Sequence changes in a nanobody designed against a LigA subunit domain protein

The target was the extradiol ring-cleavage dioxygenase LigAB LigA subunit domain-containing protein from Emcibacter.

Target sequence: MSVNALEAALWQLYLHPGDADSFRSDAASYAADYRVTDKERELLVSVDVMGLIDHGVNSLLVLMAFQTIYGPERLHDYFDIVNAPAA

Starting nanobody, numbered sequentially along the chain: QVQLQESGGGLVQAGGSLRLSCAASGHTSSINATGWFRQAPGKEREFVGAILMINNYISYADSVKDRFTISRDNAKNTVYLEMNNLKPEDTAVYYCAANLEVRSGYYSAEDYDYWGQGTQVTVSS

Co-folded model of the target and the binder:
């Protein structure tokens, strides 16, 4: 059930520019409105791409949220992360 | 290209306070994360805390949580580390660091590409 709340938080960033602005202003306050575990809150506020995917978040949603937060000019960083060799 | 300069270190009695500054110059608008690390003699460099510049998320090492505060002043391109209730075990050279690329982590020294020269903090008992 927490994965659903985490995905809802990411969906709201994509759907509503005001929510994305709030997240950029104070990510911790944004995340406090959602019923997520402490680990899930950390993944959200740190924008941990691989952590979100490994936790079971829809990878297309992670991509869309990343682009919304960072803008399209940073999208190469997203692909560098997801395509990186395992350390 | 980013250059970082720490300042504000010094000698302080246990229980005292210091504020460190990390002034950035160069391509400062490209900084993704600014981190604080410290290295005591004979120890490895350890994470103290970091701020994620895109959303102002701040993380701290457990050992300094509730005693140290990170803040920023965008007009001055400066990140601060306010250290309160200092203990002798906080004695170390403190470094600020920055990365320009979004990464999966910012807790390890390997996650940062640019480093300051360091400032000594010495806490006497």
């Amino acid at each position: 059930m927490s994965v659903n709340a985490l995905e809802a938080a990411l969906w709201q960033l994509y759907l509503h520019p005001g929510d994305a602005d709030s997240f950029r202003s104070d990510a911790a306050s944004y995340a406090a409105d959602y019923r997520v575990t402490d680990k899930e809150r950390e993944l959200l506020v740190s924008v941990d791409v691989m952590g979100l995917i490994d936790h079971g978040v829809n990878s297309l949603l992670v991509l869309m949220a990343f682009q919304t937060i960072y803008g399209p000019e940073r999208l190469h960083d997203y692909f560098d992360i997801v395509n990186a060799p395992a350390a | 290209q980013v250059q970082l300069q720490e300042s504000g270190g010094g000698l302080v009695q246990a229980g005292g306070s210091l504020r460190l500054s990390c002034a950035a110059s160069g391509h400062t608008s490209s900084i993704n994360a600014t981190g604080w690390f410290r290295q005591a003699p004979g120890k490895e460099r350890e994470f103290v805390g970091a701020i994620l510049m895109i959303n102002n998320y701040i993380s701290y090492a457990d050992s300094v949580k509730d005693r140290f505060t990170i803040s920023r002043d965008n007009a001055k391109n400066t990140v601060y580390l306010e250290m309160n209730n200092l203990k002798p075990e906080d004695t170390a050279v403190y470094y600020c660091a920055a990365n320009l690329e979004v990464r999966s982590g910012y807790y390890s020294a390997e996650d940062y590409d640019y480093w300051g020269q360091g400032t000594q903090v010495t806490v006497s008992s």

All structures and effects of sequence changes described here were inferred from computational prediction, and none was measured.

The first candidate carried I54Y in CDR2, and its predicted annotation was strongly affinity-reducing. The binder's Ile54 had packed against the target's Ile69 and Tyr70, whereas the tyrosine variant could not be placed on the target with confidence. A compact, branched side chain may have fitted this hydrophobic patch better than a long aromatic one. The swap was dropped.

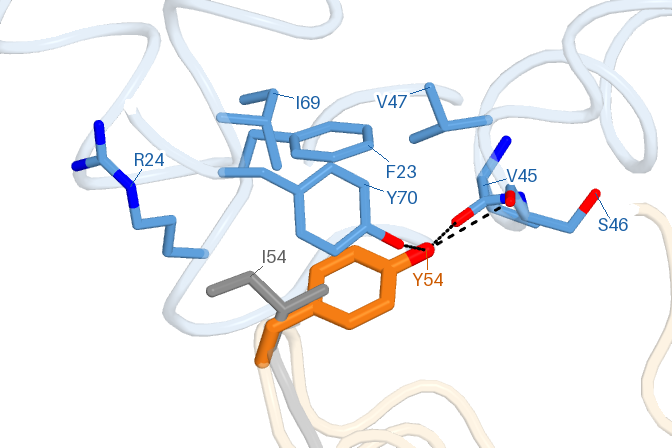
I54Y is shown near target Ile69 and Tyr70, with the old side chain in gray, the new one in orange and target residues in blue. The close-ups each come from a single predicted structure, whose polar contacts are dashed; some don't hold up in repeat predictions, and the text doesn't count them.

The N56R and Y57R variant was set against the parent sequence, and its predicted binding was far inferior. In CDR2, Asn56 had hydrogen-bonded to the backbone of target Ser25, while Tyr57 had hydrogen-bonded to target Glu42 and packed against Glu42, Val45 and Ser46. Arginine might seem a natural partner for glutamate, but no reliable binding arrangement emerged, and neither swap was kept.

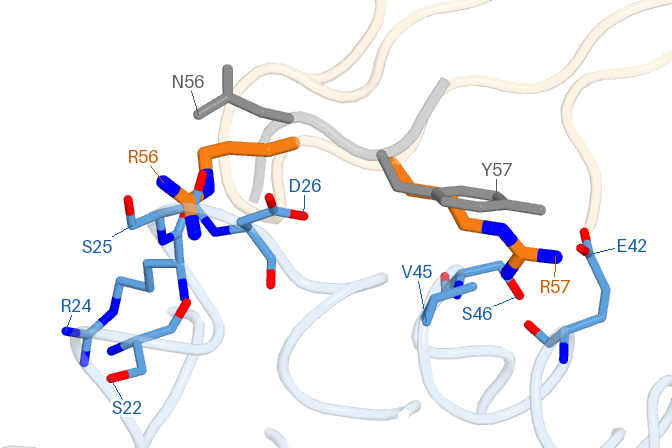
N56R and Y57R are laid onto the earlier design's pose near target Ser25, Glu42, Val45 and Ser46.

For A33R in CDR1, the predicted binding verdict was favorable. Ala33 had made no consistent contact, and the arginine only grazed target Ser46. Elsewhere, binder Val102 gained packing against target Ile81 and binder Ser104 a hydrogen bond to target Asp48, although the binder's Ser30, Tyr106 and Tyr107 lost contacts. The benefit may therefore have been indirect, through the seating of CDR3. This candidate became the parent sequence.

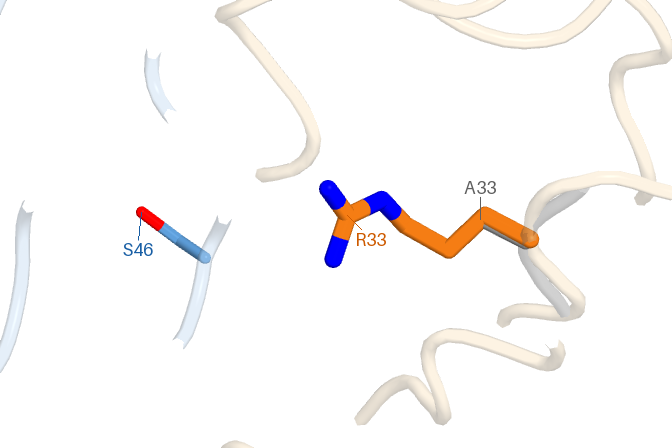
A33R is shown beside target Ser46.

L52F in CDR2 with L100S in CDR3 was predicted to roughly preserve the affinity of the parent sequence. Phenylalanine packed against target Ser46 as leucine had. Position 100 kept its hydrogen bond to target Arg74, which used the binder's backbone and so needed no particular side chain. Gains and losses elsewhere may have offset one another, and the parent sequence stayed.

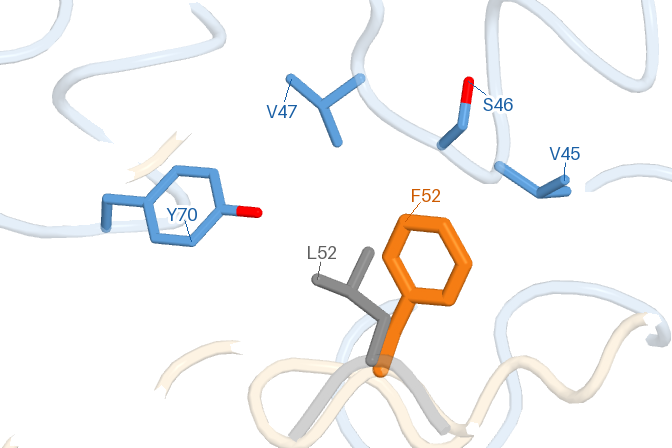
L52F is shown among target Val45, Ser46, Val47 and Tyr70.

With N55Y, N56S and Y57M together in CDR2, predicted affinity fell sharply. Asn55 had nestled against the target's Phe23, Arg24 and Ala27 and hydrogen-bonded to the backbone of its Val45. The bonds from binder Asn56 and Tyr57 to target Ser25 and Glu42 were also at stake. The model found no dependable placement, so the damage could not be traced to one swap, and all were discarded.

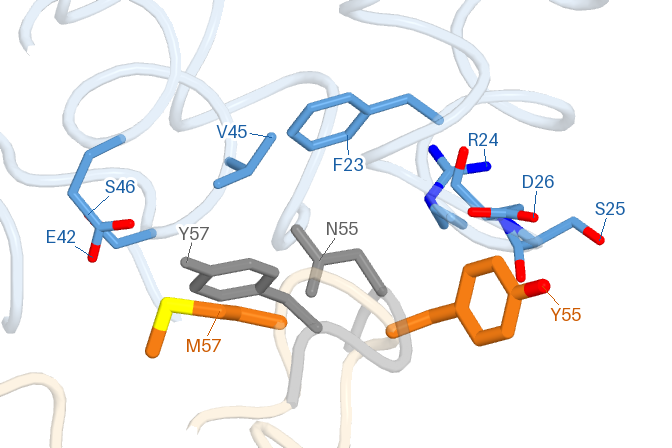
N55Y and Y57M are laid onto the earlier design's pose near target Phe23, Arg24, Glu42 and Val45.

A candidate combining L52F with N99T in CDR3 was compared with the parent sequence, and its modelled binding was judged about equivalent. Phe52 again took over the packing against target Ser46, and neither asparagine nor threonine at binder position 99 engaged the target steadily. Binder Asn56 gained a hydrogen bond to the backbone of target Arg24, to no clear benefit. The pair was not adopted.

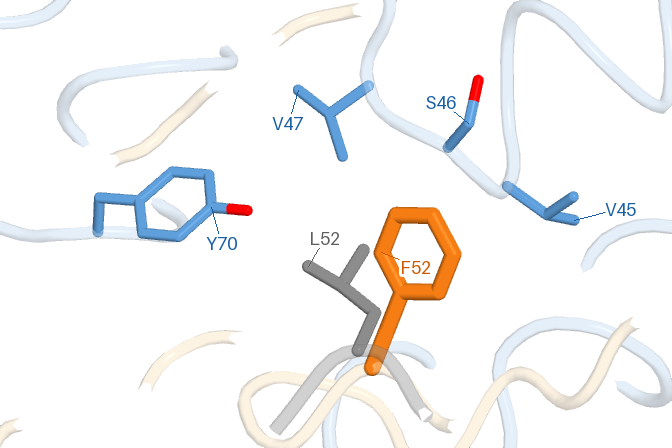
L52F is shown next to target Ser46, with Val45, Val47 and Tyr70 nearby.

The predicted annotation for N32D in CDR1 with E101K in CDR3 was affinity-neutral. Asp32 retained the asparagine's hydrogen bond to target Tyr70 and added packing there. Glu101 had sat near the like-charged target Asp77, whereas lysine packed against Asp77 and formed a salt bridge with target Asp80. This attractive chemistry brought no net gain, perhaps because binder Val102 lost touch with target Ile81. The parent sequence was retained.

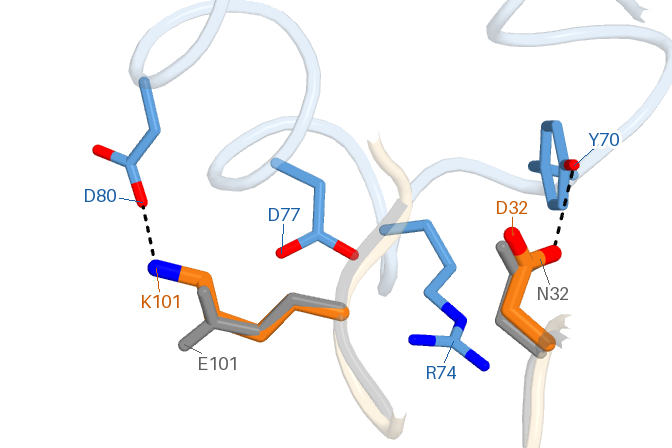
E101K and N32D are shown with target Tyr70, Arg74, Asp77 and Asp80.

When L52F, L100S and the CDR3 swap Y107R were set against the parent sequence, predicted binding was superior. Phe52 and Ser100 kept the existing contacts with target Ser46 and Arg74, and binder Ser30 regained its backbone bond to Arg74. Since L52F and L100S had been neutral as a pair, Y107R appeared to make the difference in this background. The contacts did not explain why, as neither tyrosine nor arginine there touched the target consistently. All three swaps were carried forward.

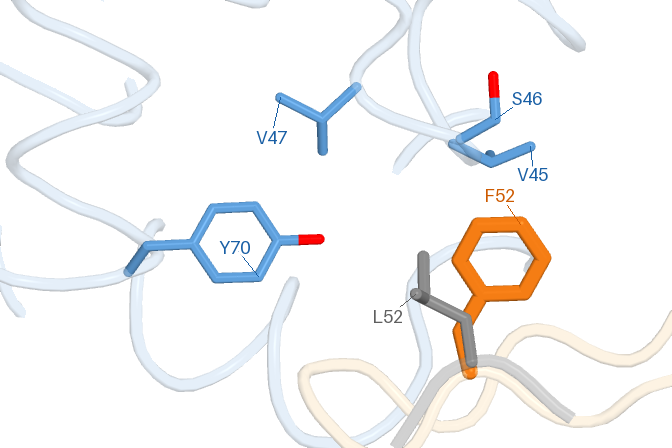
L52F is shown with target Val45, Ser46, Val47 and Tyr70.

For S100L, E101P and R107Y, all in CDR3, the predicted verdict was strongly unfavorable. Leu100 lacked the backbone bond to target Arg74, and Pro101 packed against target Asp77. Tyr107 engaged target Glu42, while binder Tyr57 lost its hold on that residue. Leucine had made the Arg74 bond in earlier designs, so the neighboring proline may have distorted the loop, though its effect was not isolated. The candidate was set aside.

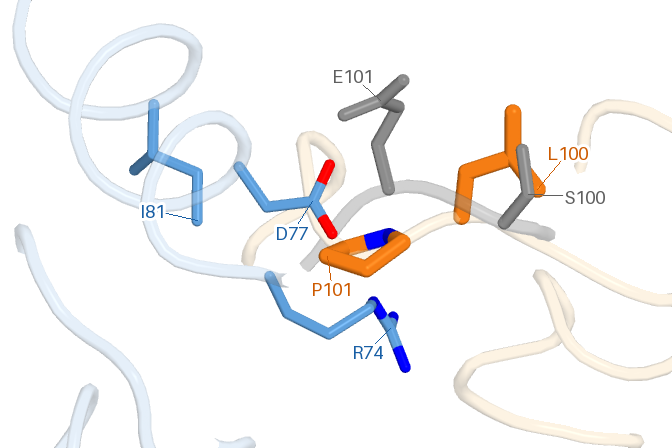
E101P and S100L are shown near target Arg74, Asp77 and Ile81, with the old binder laid onto the new pose.

R33T with I54Y was predicted to reduce affinity relative to the parent sequence. Thr33 gave up the arginine's light contact with target Ser46 and Tyr70. Tyr54 was accommodated this time, packing against Tyr70 as isoleucine had and adding a hydrogen bond to target Arg74. The extra bond did not rescue the pair, and earlier results made either swap a plausible cause. Neither was kept.

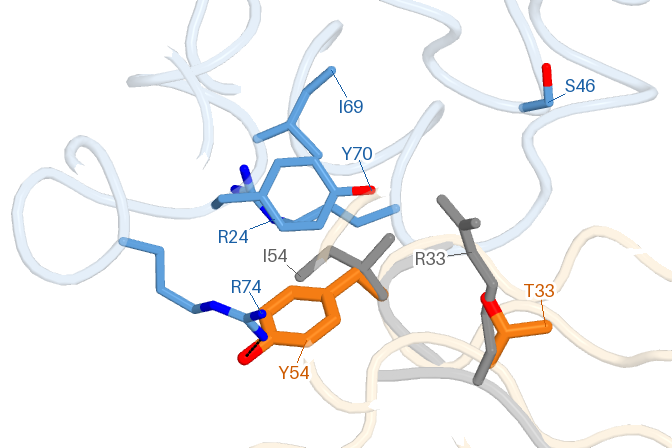
I54Y and R33T are shown with target Ser46, Ile69, Tyr70 and Arg74.

Predicted affinity for the CDR3 variant S100H and S104N stayed about the same. His100 preserved the backbone bond to target Arg74. Where Ser104 had only brushed the target's Asp48 and Ile81, asparagine hydrogen-bonded to Asp48 and the backbone of Val49 and Met50, and packed against Met50 and Ile81. The cost of stripping water from these polar groups may have cancelled the gain. The parent sequence stayed.

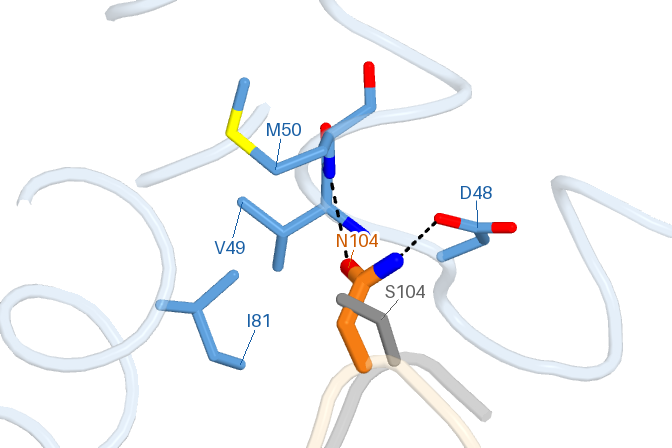
S104N is shown among target Asp48, Val49, Met50 and Ile81.

The N55V, S100D and E101Y candidate was assessed against the parent sequence, and its modelled binding was judged far worse. Val55 packed against target Phe23 and Tyr70 but lost the asparagine's contact with Arg24 and its hydrogen bonds to the backbone of Ala27 and Val45. Asp100 still bonded to target Arg74, and Tyr101 packed against target Asp77. Loss of the amide at position 55 was a likely contributor, and the swaps were dropped.

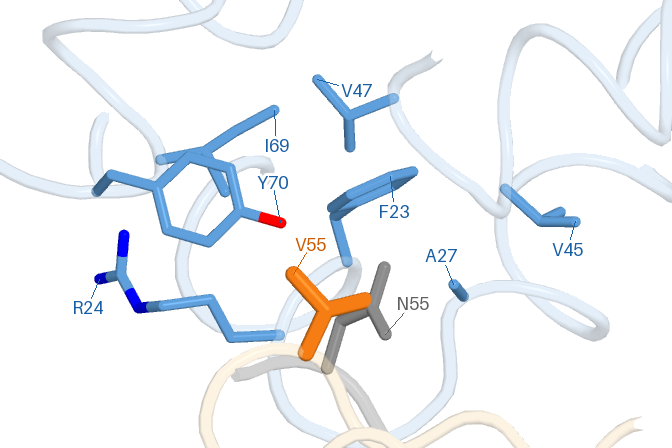
N55V is shown among target Phe23, Arg24, Ala27, Val45 and Tyr70.

N55T, E101P and V102I together were annotated as affinity-reducing in the prediction. Of the asparagine's contacts, Thr55 kept only target Phe23, and binder Asn56 and Tyr57 lost contacts too. Pro101 made only glancing contact with the target. In CDR3, Ile102 retained valine's interactions with target Phe66, Tyr70 and Asp77 and added packing against Arg74. Threonine, though polar, apparently could not reproduce asparagine's bonding geometry. None of these swaps was retained.

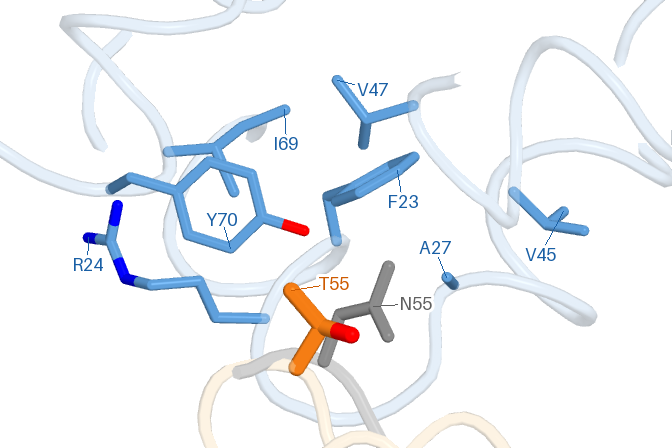
N55T is shown among target Phe23, Arg24, Ala27 and Val45.

The N55D variant was set against the parent sequence, and its predicted binding was far inferior. The well-connected asparagine gave way to a model with no trustworthy placement. Aspartate has nearly the same shape, but it is charged and its side chain cannot donate a hydrogen bond. This lone swap suggested that the site needed a neutral amide able to bond to the backbone of target Val45. Asn55 stayed.

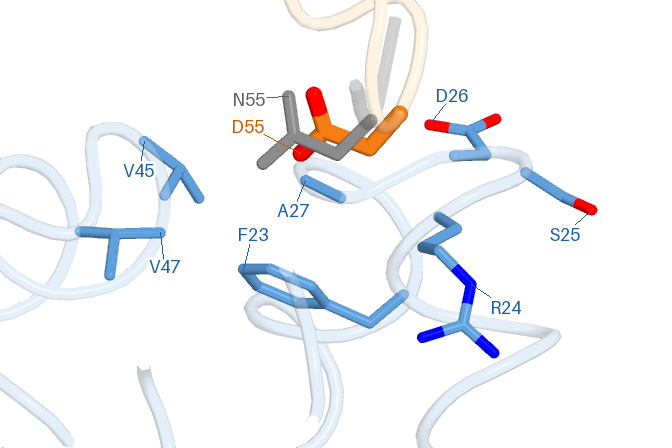
N55D is laid onto the earlier design's pose near target Phe23, Arg24, Ala27 and Val45.

For N99T with E101S, the predicted verdict was favorable. Binder position 99 still made no consistent contact, while Ser101 grazed target Arg74 and removed the negative charge beside target Asp77. The binder's Ile54, Arg103 and Ser104 gained packing against target Ile69, Ile81 and Ser46, respectively, although its Ser30 and Val102 lost backbone bonds. Charge relief may have helped, but candidates with lysine, proline or tyrosine at 101 had not improved, so small size or Thr99 could also have mattered. Both swaps entered the parent sequence.

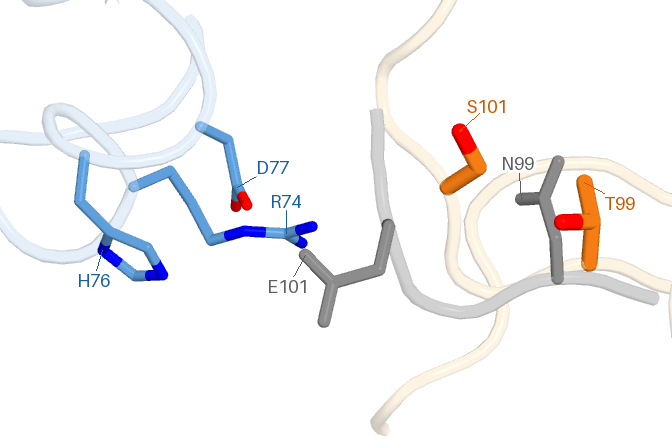
E101S and N99T are shown with target Arg74, His76 and Asp77.

R33T with I54V was predicted to reduce affinity greatly. Val54 still packed against target Ile69 and Tyr70, and neither residue at binder position 33 made steady contact. However, binder Ser104 lost its packing against target Ser46 and its bond to Asp48. That bond had first appeared with A33R, which fitted an indirect role for arginine, though the smaller valine may have contributed to the decline. Both swaps were discarded.

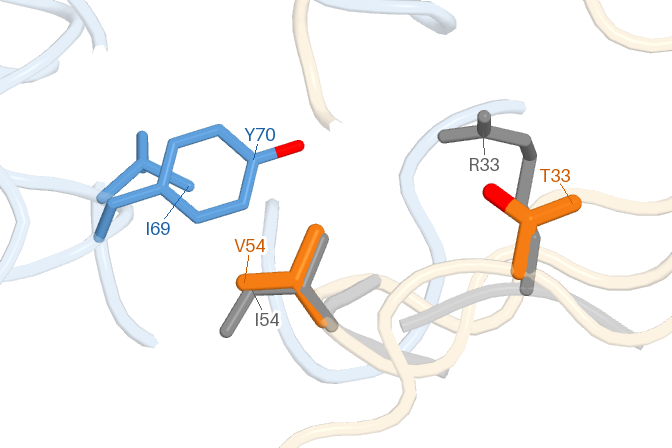
I54V and R33T are shown with target Ile69 and Tyr70.

With I54L alone, predicted affinity dropped steeply. Leucine kept the packing against target Tyr70 but lost Ile69. Because leucine and isoleucine are isomers, the result pointed to side-chain shape, with hydrophobicity alone being insufficient. Ile54 was retained.

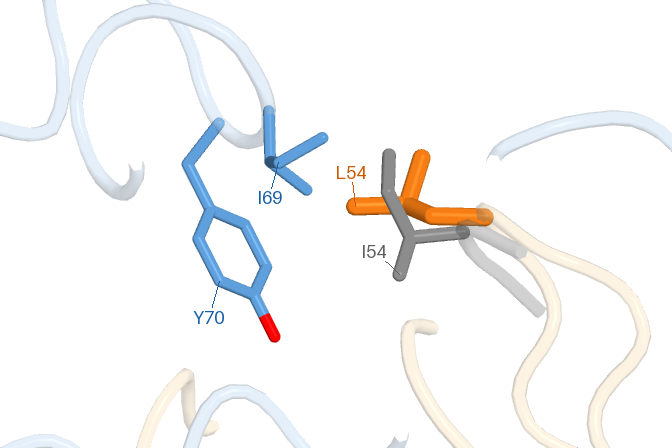
I54L is shown beside target Ile69 and Tyr70.

The best design overall was the N99T and E101S candidate, which also carried A33R, L52F, L100S and Y107R. It was predicted to bind far better than the starting nanobody, with moderate confidence in the modelled interface.

Final sequence: QVQLQESGGGLVQAGGSLRLSCAASGHTSSINRTGWFRQAPGKEREFVGAIFMINNYISYADSVKDRFTISRDNAKNTVYLEMNNLKPEDTAVYYCAATSSVRSGYRSAEDYDYWGQGTQVTVSS

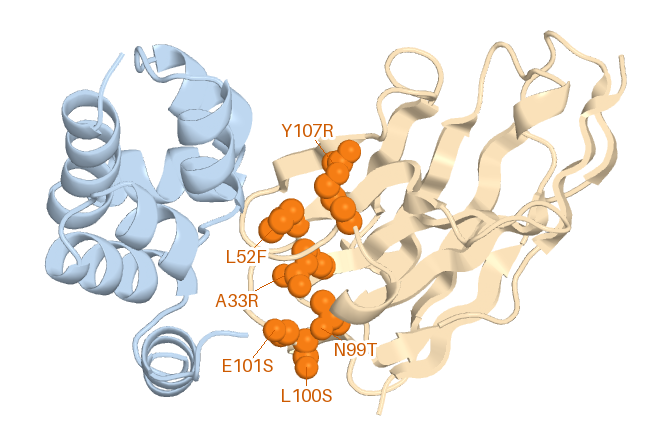
The whole final complex is shown with the target in pale blue, the binder in pale orange and side chains that differ from the start as orange spheres.

The predictions favored an intact CDR2 core. Binder position 55 needed asparagine's neutral amide beside target Phe23, Arg24, Ala27 and Val45, and position 54 needed isoleucine's shape against target Ile69 and Tyr70. Binder Asn56 and Tyr57 supplied hydrogen bonds to target Ser25 and Glu42, though they were never changed individually. Binder position 52 accepted leucine or phenylalanine against target Ser46.

In CDR3, the models favored a compact hydrophobic residue such as Val102 against target Phe66 and Tyr70, and a small polar one at 104 near target Asp48. Binder Arg103 against target Ile81 and binder Tyr106 against target Glu42 completed the interface. Position 100 bonded to target Arg74 through its backbone and tolerated varied side chains, while a small neutral serine at 101 accompanied an improvement. Arginines at binder positions 33 and 107 were favored despite little direct contact. The predictions argued against replacing Ile54 or Asn55, even conservatively, against placing arginines at both 56 and 57, and more tentatively against proline at 101. An added salt bridge or hydrogen bond did not by itself ensure better predicted binding.